The target is a PilZ domain-containing protein from Novosphingobium.

Target sequence: MSSDLGCTRAFAERAEVSLSCEVRQGARPWTRAQLDDISQAGFRIACMPGAKRGTPLRIRIPGLEILNAEIRWLQDEAVGCEFTSPLHVAVFEHIVRQCRIG

Starting minibinder sequence: QNIKERYEKLFEILERIRTELAEELGIEEAYLKTENGEPYIRIETEKGIIFKAILVGDKIEIILQ

Folding the sequences together gives this model.
């Protein structure tokens, strides 16, 4: 078992959201996606049929530059993704103010 | 002042650009971009001209690309 000295839980806050955006992998066209969960470190796409692990994912959230991510897991058609560079806290807070459920 | 406040002000300005001014000013696309830790708004017009809107103190400066 690994031991982890000095482990810090950065970006622990996840927010439930309803956020319509666009995603693409590789040379395929942009497609519409719905995010239901986001943090500074990553997000969950509710349904993305045909998503391919190992291919970089780009995401276009309204009002933001295109962001890069990687798929961390696939379950049914849901996709868990991690940003290649975490969002600045102010960017995360902006998204939550616009899109948070509940 | 601090970087978080700069993001917040730029997001307020961006919302006005995207919702209230884009059609009037011929703006095709506007979004917040971060370079070297500094946020700014990138604006592209329908004619393909690109501007940066940067925050200097309390004021916005427009820079042609």
């Amino acid at each position: 078992m690994s031991s982890d000295l000095g482990c810090t839980r950065a970006f622990a806050e996840r927010a439930e959201v309803s956020l319509s955006c666009e995603v693409r992998q590789g040379a395929r066209p942009w497609t519409r996606a719905q995010l239901d969960d986001i943090s500074q470190a990553g997000f969950r796409i509710a349904c993305m049929p045909g998503a391919k692990r190992g291919t970089p994912l780009r995401i276009r959230i309204p009002g933001l530059e295109i962001l890069n991510a990687e798929i961390r897991w696939l379950q049914d058609e849901a996709v868990g993704c991690e940003f290649t560079s975490p969002l600045h806290v102010a960017v995360f807070e902006h998204i939550v103010r616009q899109c948070r459920i509940g | 002042q601090n970087i978080k406040e700069r993001y917040e002000k730029l997001f307020e300005i961006l919302e006005r650009i995207r919702t209230e001014l884009a059609e009037e000013l011929g703006i095709e696309e506007a979004y917040l971009k971060t370079e070297n830790g500094e946020p700014y708004i990138r604006i592209e017009t329908e004619k393909g001209i690109i501007f940066k809107a940067i925050l200097v103190g309390d004021k916005i400066e427009i820079i042609l690309q």

All structures and binding outcomes here are computed predictions rather than measurements.

## Design 1

Problem: In the binder's first helix, Tyr7 rests against target His88, Ala90 and Val91. In its first strand, Tyr31 lies against target Gly63, Leu64 and Glu65. How does Y7I/Y31N fare against the template, the best design so far?

Solution: Predicted binding is far worse, with no reliable placement on the target. Losing two broad rings probably removes too much packing.

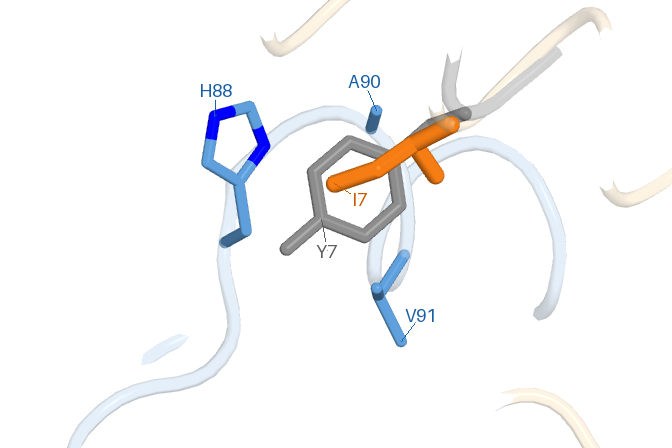
Y7I beside target His88, Ala90 and Val91, with the old side chain gray, the new one orange and target residues blue. Dashes in these pictures mark polar contacts in a single prediction; the discussion ignores those that don't recur across predictions.

## Design 2

Problem: The binder's helical Arg18 touches target Gly63, and its strand residue Leu32 forms backbone hydrogen bonds with Gly63 and Glu65. Is R18A/L32F neutral for binding?

Solution: No, it is predicted to be very detrimental. Phe32 keeps those bonds and adds target Leu64, but Ala18 appears too short to reach the target.

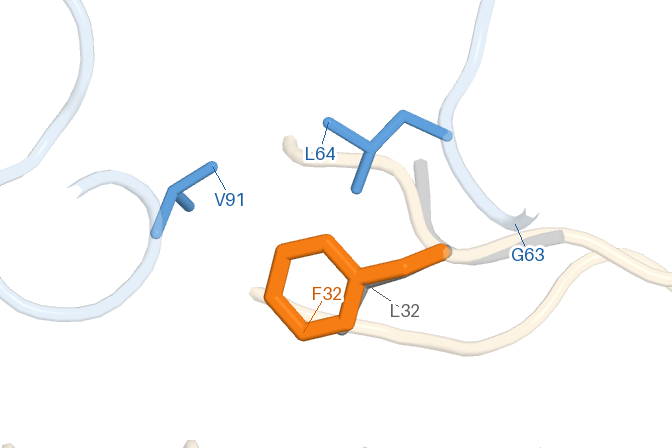
L32F with target Gly63, Leu64 and Val91.

## Design 3

Problem: Binder Tyr7 covers target His88, Ala90 and Val91, while Thr34 hydrogen-bonds to Glu65 through backbone. Does Y7M/T34Y cost any binding?

Solution: Yes, the predicted loss is large. Met7 misses Val91, Tyr34 meets His88 instead of Glu65, and binder Leu32 loses its bond to Glu65. Disturbed strand pairing may outweigh the added packing.

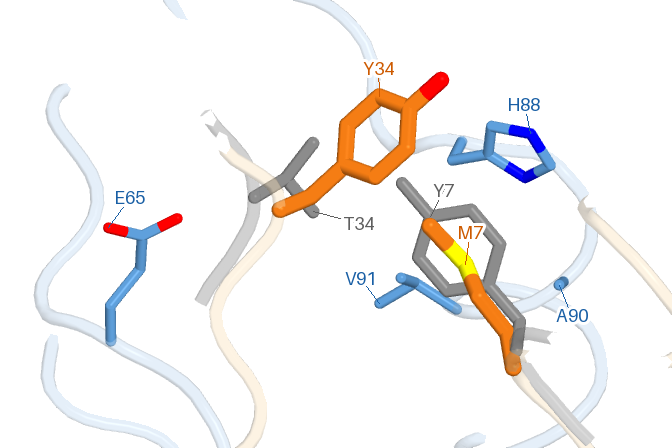
Y7M/T34Y with target Glu65, His88, Ala90 and Val91.

## Design 4

Problem: In the binder's helix, Ile3 grazes target His88, and Phe11 contacts Leu64, Val91 and His94. Could I3T/F11Y loosen the grip?

Solution: Yes, the modelled grip loosens sharply, leaving no dependable pose. Both edits add hydroxyls, which may be costly to bury.

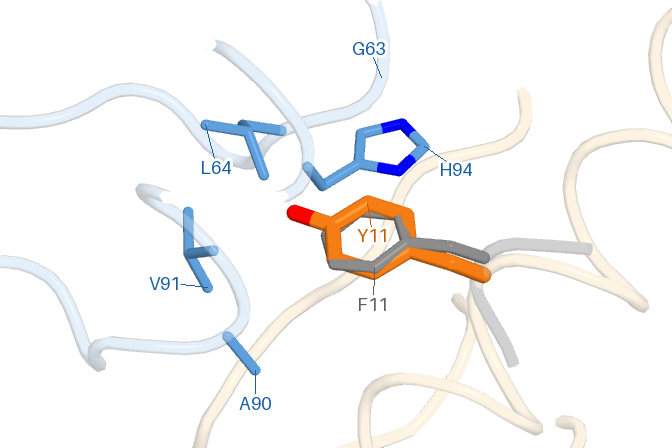
F11Y with target Gly63, Leu64, Ala90, Val91 and His94.

## Design 5

Problem: On the binder's strand, Ala30 brushes target Gly63 and Lys33 leans on Glu65. Does A30M/K33R reduce affinity?

Solution: Yes, predicted affinity falls. Arg33 gains a salt bridge to Glu65, but Met30 finds no stable partner and binder Leu14 leaves Gly63. That lost packing may offset the charge pair.

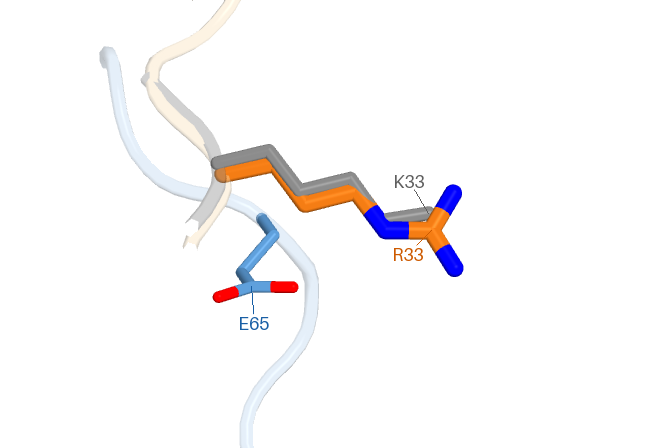
K33R with target Glu65.

## Design 6

Problem: Binder Phe11 contacts target Leu64, Val91 and His94, and Leu14, a helical turn away, meets Gly63. How does F11L/L14A compare with the template?

Solution: It is predicted to bind far worse, and its placement is uncertain. Shrinking both neighbors may leave a hollow at the interface.

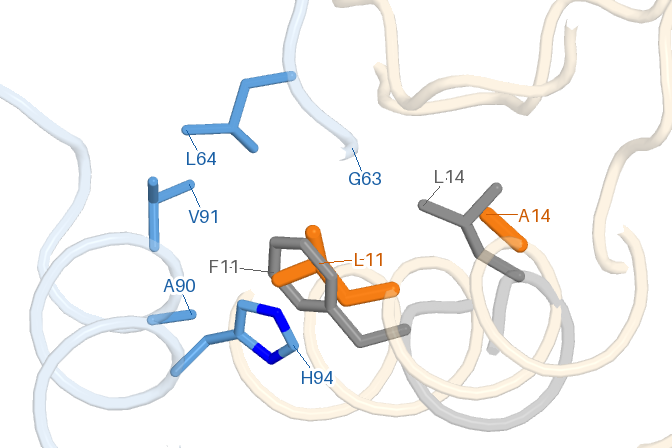
F11L/L14A with target Gly63, Leu64, Ala90, Val91 and His94.

## Design 7

Problem: Binder Arg18 and Tyr31 both touch target Gly63, and Tyr31 also covers Leu64 and Glu65. Is R18I/Y31M a neutral change?

Solution: No, computed binding drops steeply. Ile18 has no lasting contact and Met31 keeps only Leu64 and Glu65, so reduced cover over Gly63 is a plausible cause.

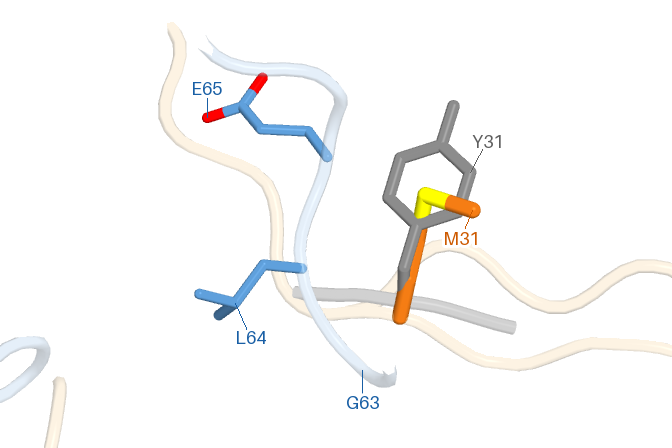
Y31M with target Gly63, Leu64 and Glu65.

## Design 8

Problem: Binder Tyr31 spans target Gly63, Leu64 and Glu65. Does Y31W carry a cost in binding?

Solution: Yes, a large predicted one. Trp31 touches the same residues, so the contacts do not explain it. The larger ring may fit awkwardly.

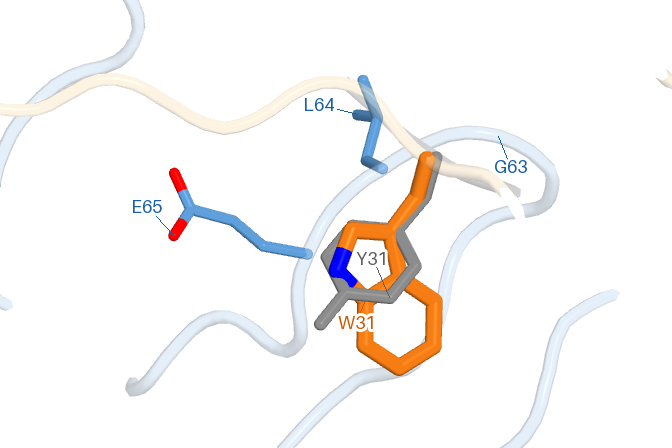
Y31W with target Gly63, Leu64 and Glu65.

## Design 9

Problem: Binder Phe11 sits against target Leu64, Val91 and His94, while Arg42, on the second strand, has no regular target contact. Could F11L/R42H weaken the hold?

Solution: No, the predicted hold tightens, and this becomes the template. Leu11 keeps Val91 and His94, while His42 stays off the interface. Binder Lys4 gains target His88 and Val89, and binder Glu15 hydrogen-bonds to His94. Leucine may let the helix settle better, though neither edit is isolated. The result also casts suspicion on L14A in Design 6.

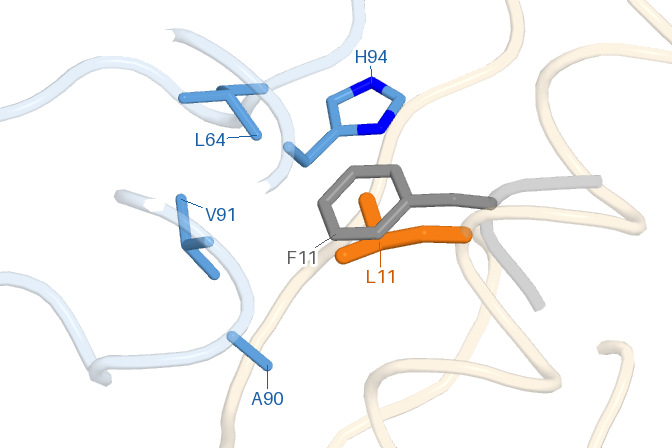
F11L with target Leu64, Ala90, Val91 and His94.

## Design 10

Problem: Binder Tyr7 still lies across target His88, Ala90 and Val91. Does Y7S lower affinity?

Solution: Yes, predicted affinity collapses and no convincing pose remains. Small, polar serine probably cannot replace the ring's broad packing.

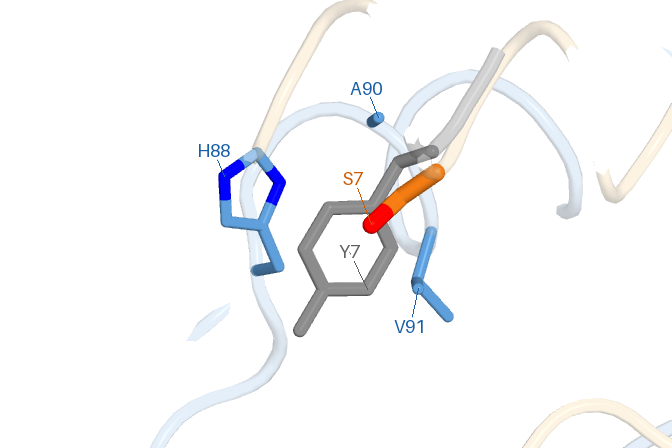
Y7S, laid onto the earlier design's pose, with target His88, Ala90 and Val91.

## Design 11

Problem: Binder Arg18 now reaches target Pro62 and Gly63, and Ala30 just skims Gly63. How does R18I/A30H fare?

Solution: Far worse in the prediction, with no trustworthy placement. Isoleucine may lack the reach, or histidine may crowd the target's loop.

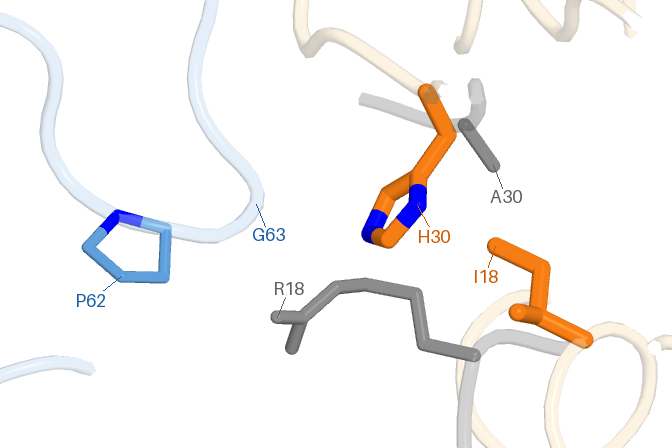
R18I/A30H, laid onto the earlier design's pose, with target Pro62 and Gly63.

## Design 12

Problem: Binder Tyr31 retains target Gly63, Leu64 and Glu65. Is Y31W neutral on the current template?

Solution: No, it is predicted to be detrimental here too. The partners are again unchanged, leaving poor fit of the bulkier ring as a guess.

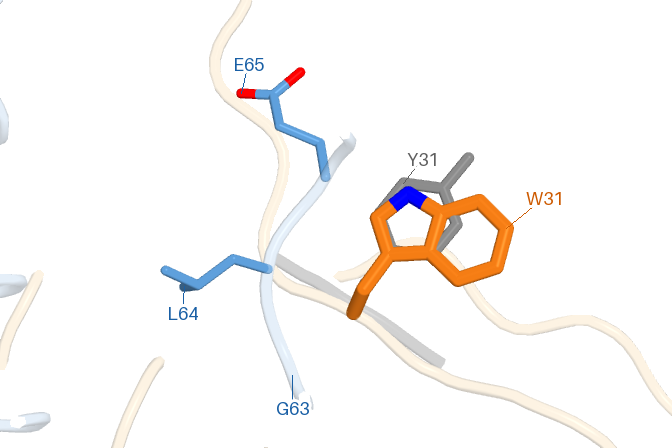
Y31W with target Gly63, Leu64 and Glu65.

## Design 13

Problem: Binder Leu32 pairs its backbone with target Gly63 and Glu65. Does L32F alone sacrifice any binding?

Solution: Yes, predicted binding declines. Phe32 keeps both bonds and adds target Val91, so the contacts offer no explanation. An extra contact need not mean a better fit.

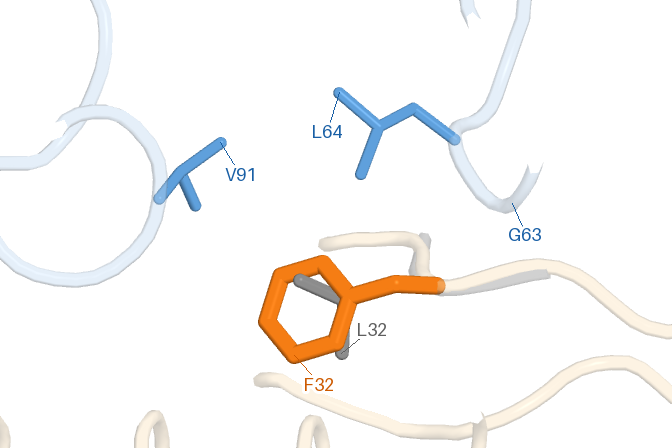
L32F with target Gly63, Leu64 and Val91.

## Design 14

Problem: Binder Arg18 rests on target Pro62 and Gly63, and Tyr31 on Gly63, Leu64 and Glu65. Could R18M/Y31I cost some grip?

Solution: Yes, the modelled grip is much looser. Ile31 keeps its partners and binder Leu32 gains Leu64, but Met18 disengages. Losing arginine's reach may be responsible, though Ile31 cannot be cleared.

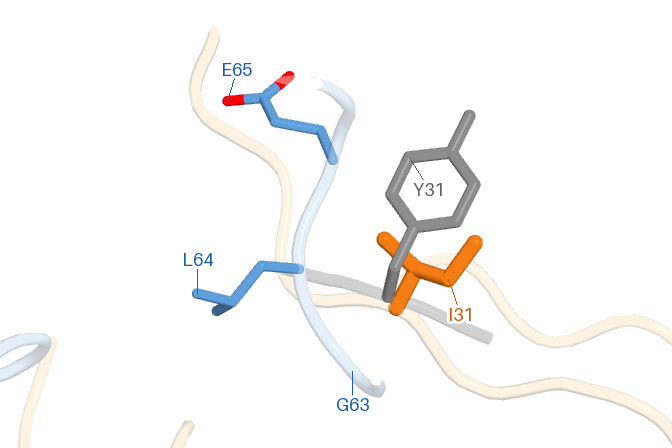
Y31I with target Gly63, Leu64 and Glu65.

## Design 15

Problem: The binder's helical Glu15 hydrogen-bonds to and packs against target His94, while Tyr31 covers Gly63, Leu64 and Glu65. Does E15G/Y31S reduce affinity?

Solution: Yes, greatly, according to the prediction. Gly15 loses His94, Ser31 keeps only Leu64, and binder Arg18 leaves Pro62. Both patches thin out, and glycine may also destabilize the helix.

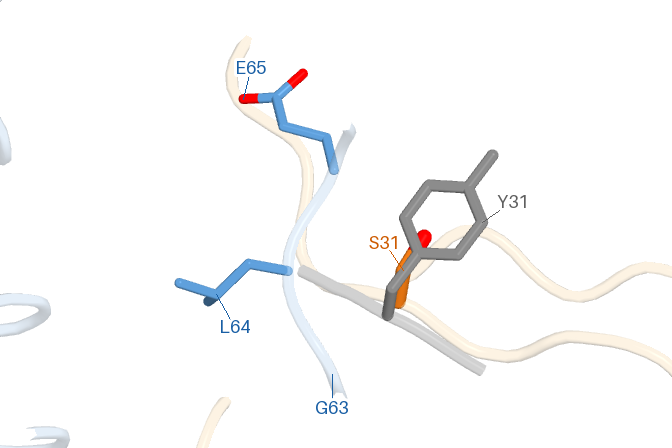
Y31S with target Gly63, Leu64 and Glu65.

## Design 16

Problem: Binder Tyr31 lies along target Gly63, Leu64 and Glu65. How does Y31L compare with the template?

Solution: It is predicted to bind better and becomes the template. Leu31 gives up Glu65 but holds Gly63 and Leu64, and binder Leu32 now meets Leu64. Leucine's compact, nonpolar shape may suit this loop better than a ring.

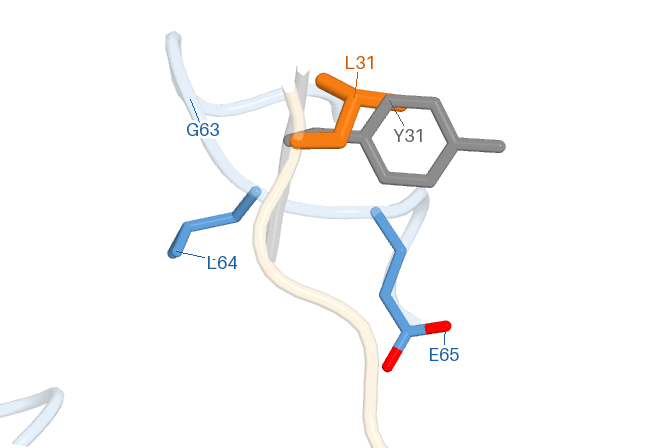
Y31L with target Gly63, Leu64 and Glu65.

## Design 17

Problem: The binder's helical Ile3 only grazes target His88, and Glu28, on the first strand, has no consistent target contact. Is I3L/E28R neutral?

Solution: No, it is predicted to be beneficial and becomes the template. Leu3 packs against His88, while Arg28 remains unengaged. The added packing is a likely reason, although the charge reversal could contribute.

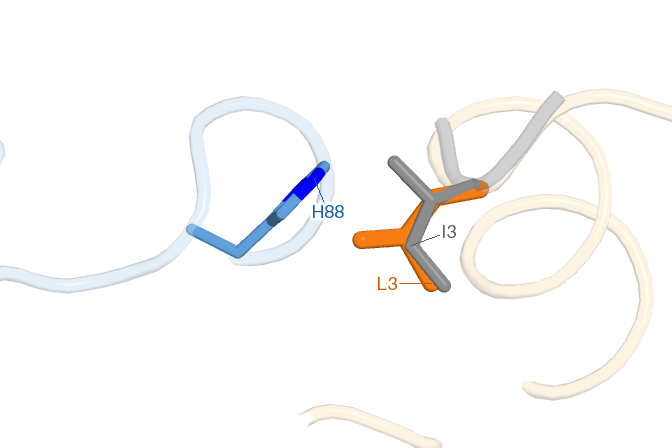
I3L with target His88.

## What the target wants

The best design is Design 17, which carries I3L/F11L/E28R/Y31L/R42H. It is predicted to bind far better than the start, with a confidently modelled interface.

Final sequence: QNLKERYEKLLEILERIRTELAEELGIREALLKTENGEPYIHIETEKGIIFKAILVGDKIEIILQ

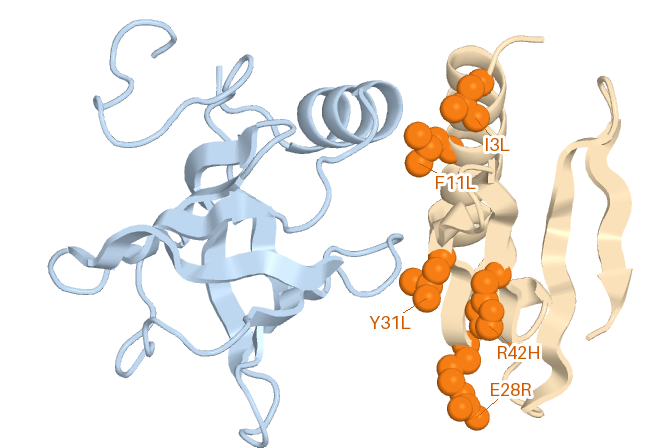
The final complex, with the target pale blue, the binder pale orange and side chains that differ from the start as orange spheres.

The predictions favor a binder that covers two patches. Against target His88 to His94, the favored helix offers Tyr7's broad ring between nonpolar Leu3 and Leu11. Binder Lys4 adds a salt bridge to target Glu93, and Glu15 a hydrogen bond to His94.

Along the target loop from Pro62 to Glu65, the predictions favor backbone hydrogen bonds from binder Leu32 and Thr34, with leucine at positions 31 and 32. Binder Leu14 and the long Arg18 cover Gly63, and Lys33 rests on Glu65.

They disfavor serine at binder position 7, tryptophan at 31 and phenylalanine at 32. Replacing Leu14, Glu15, Arg18, Ala30 or Thr34, or placing tyrosine at 11, also looks risky, though that evidence comes only from paired edits.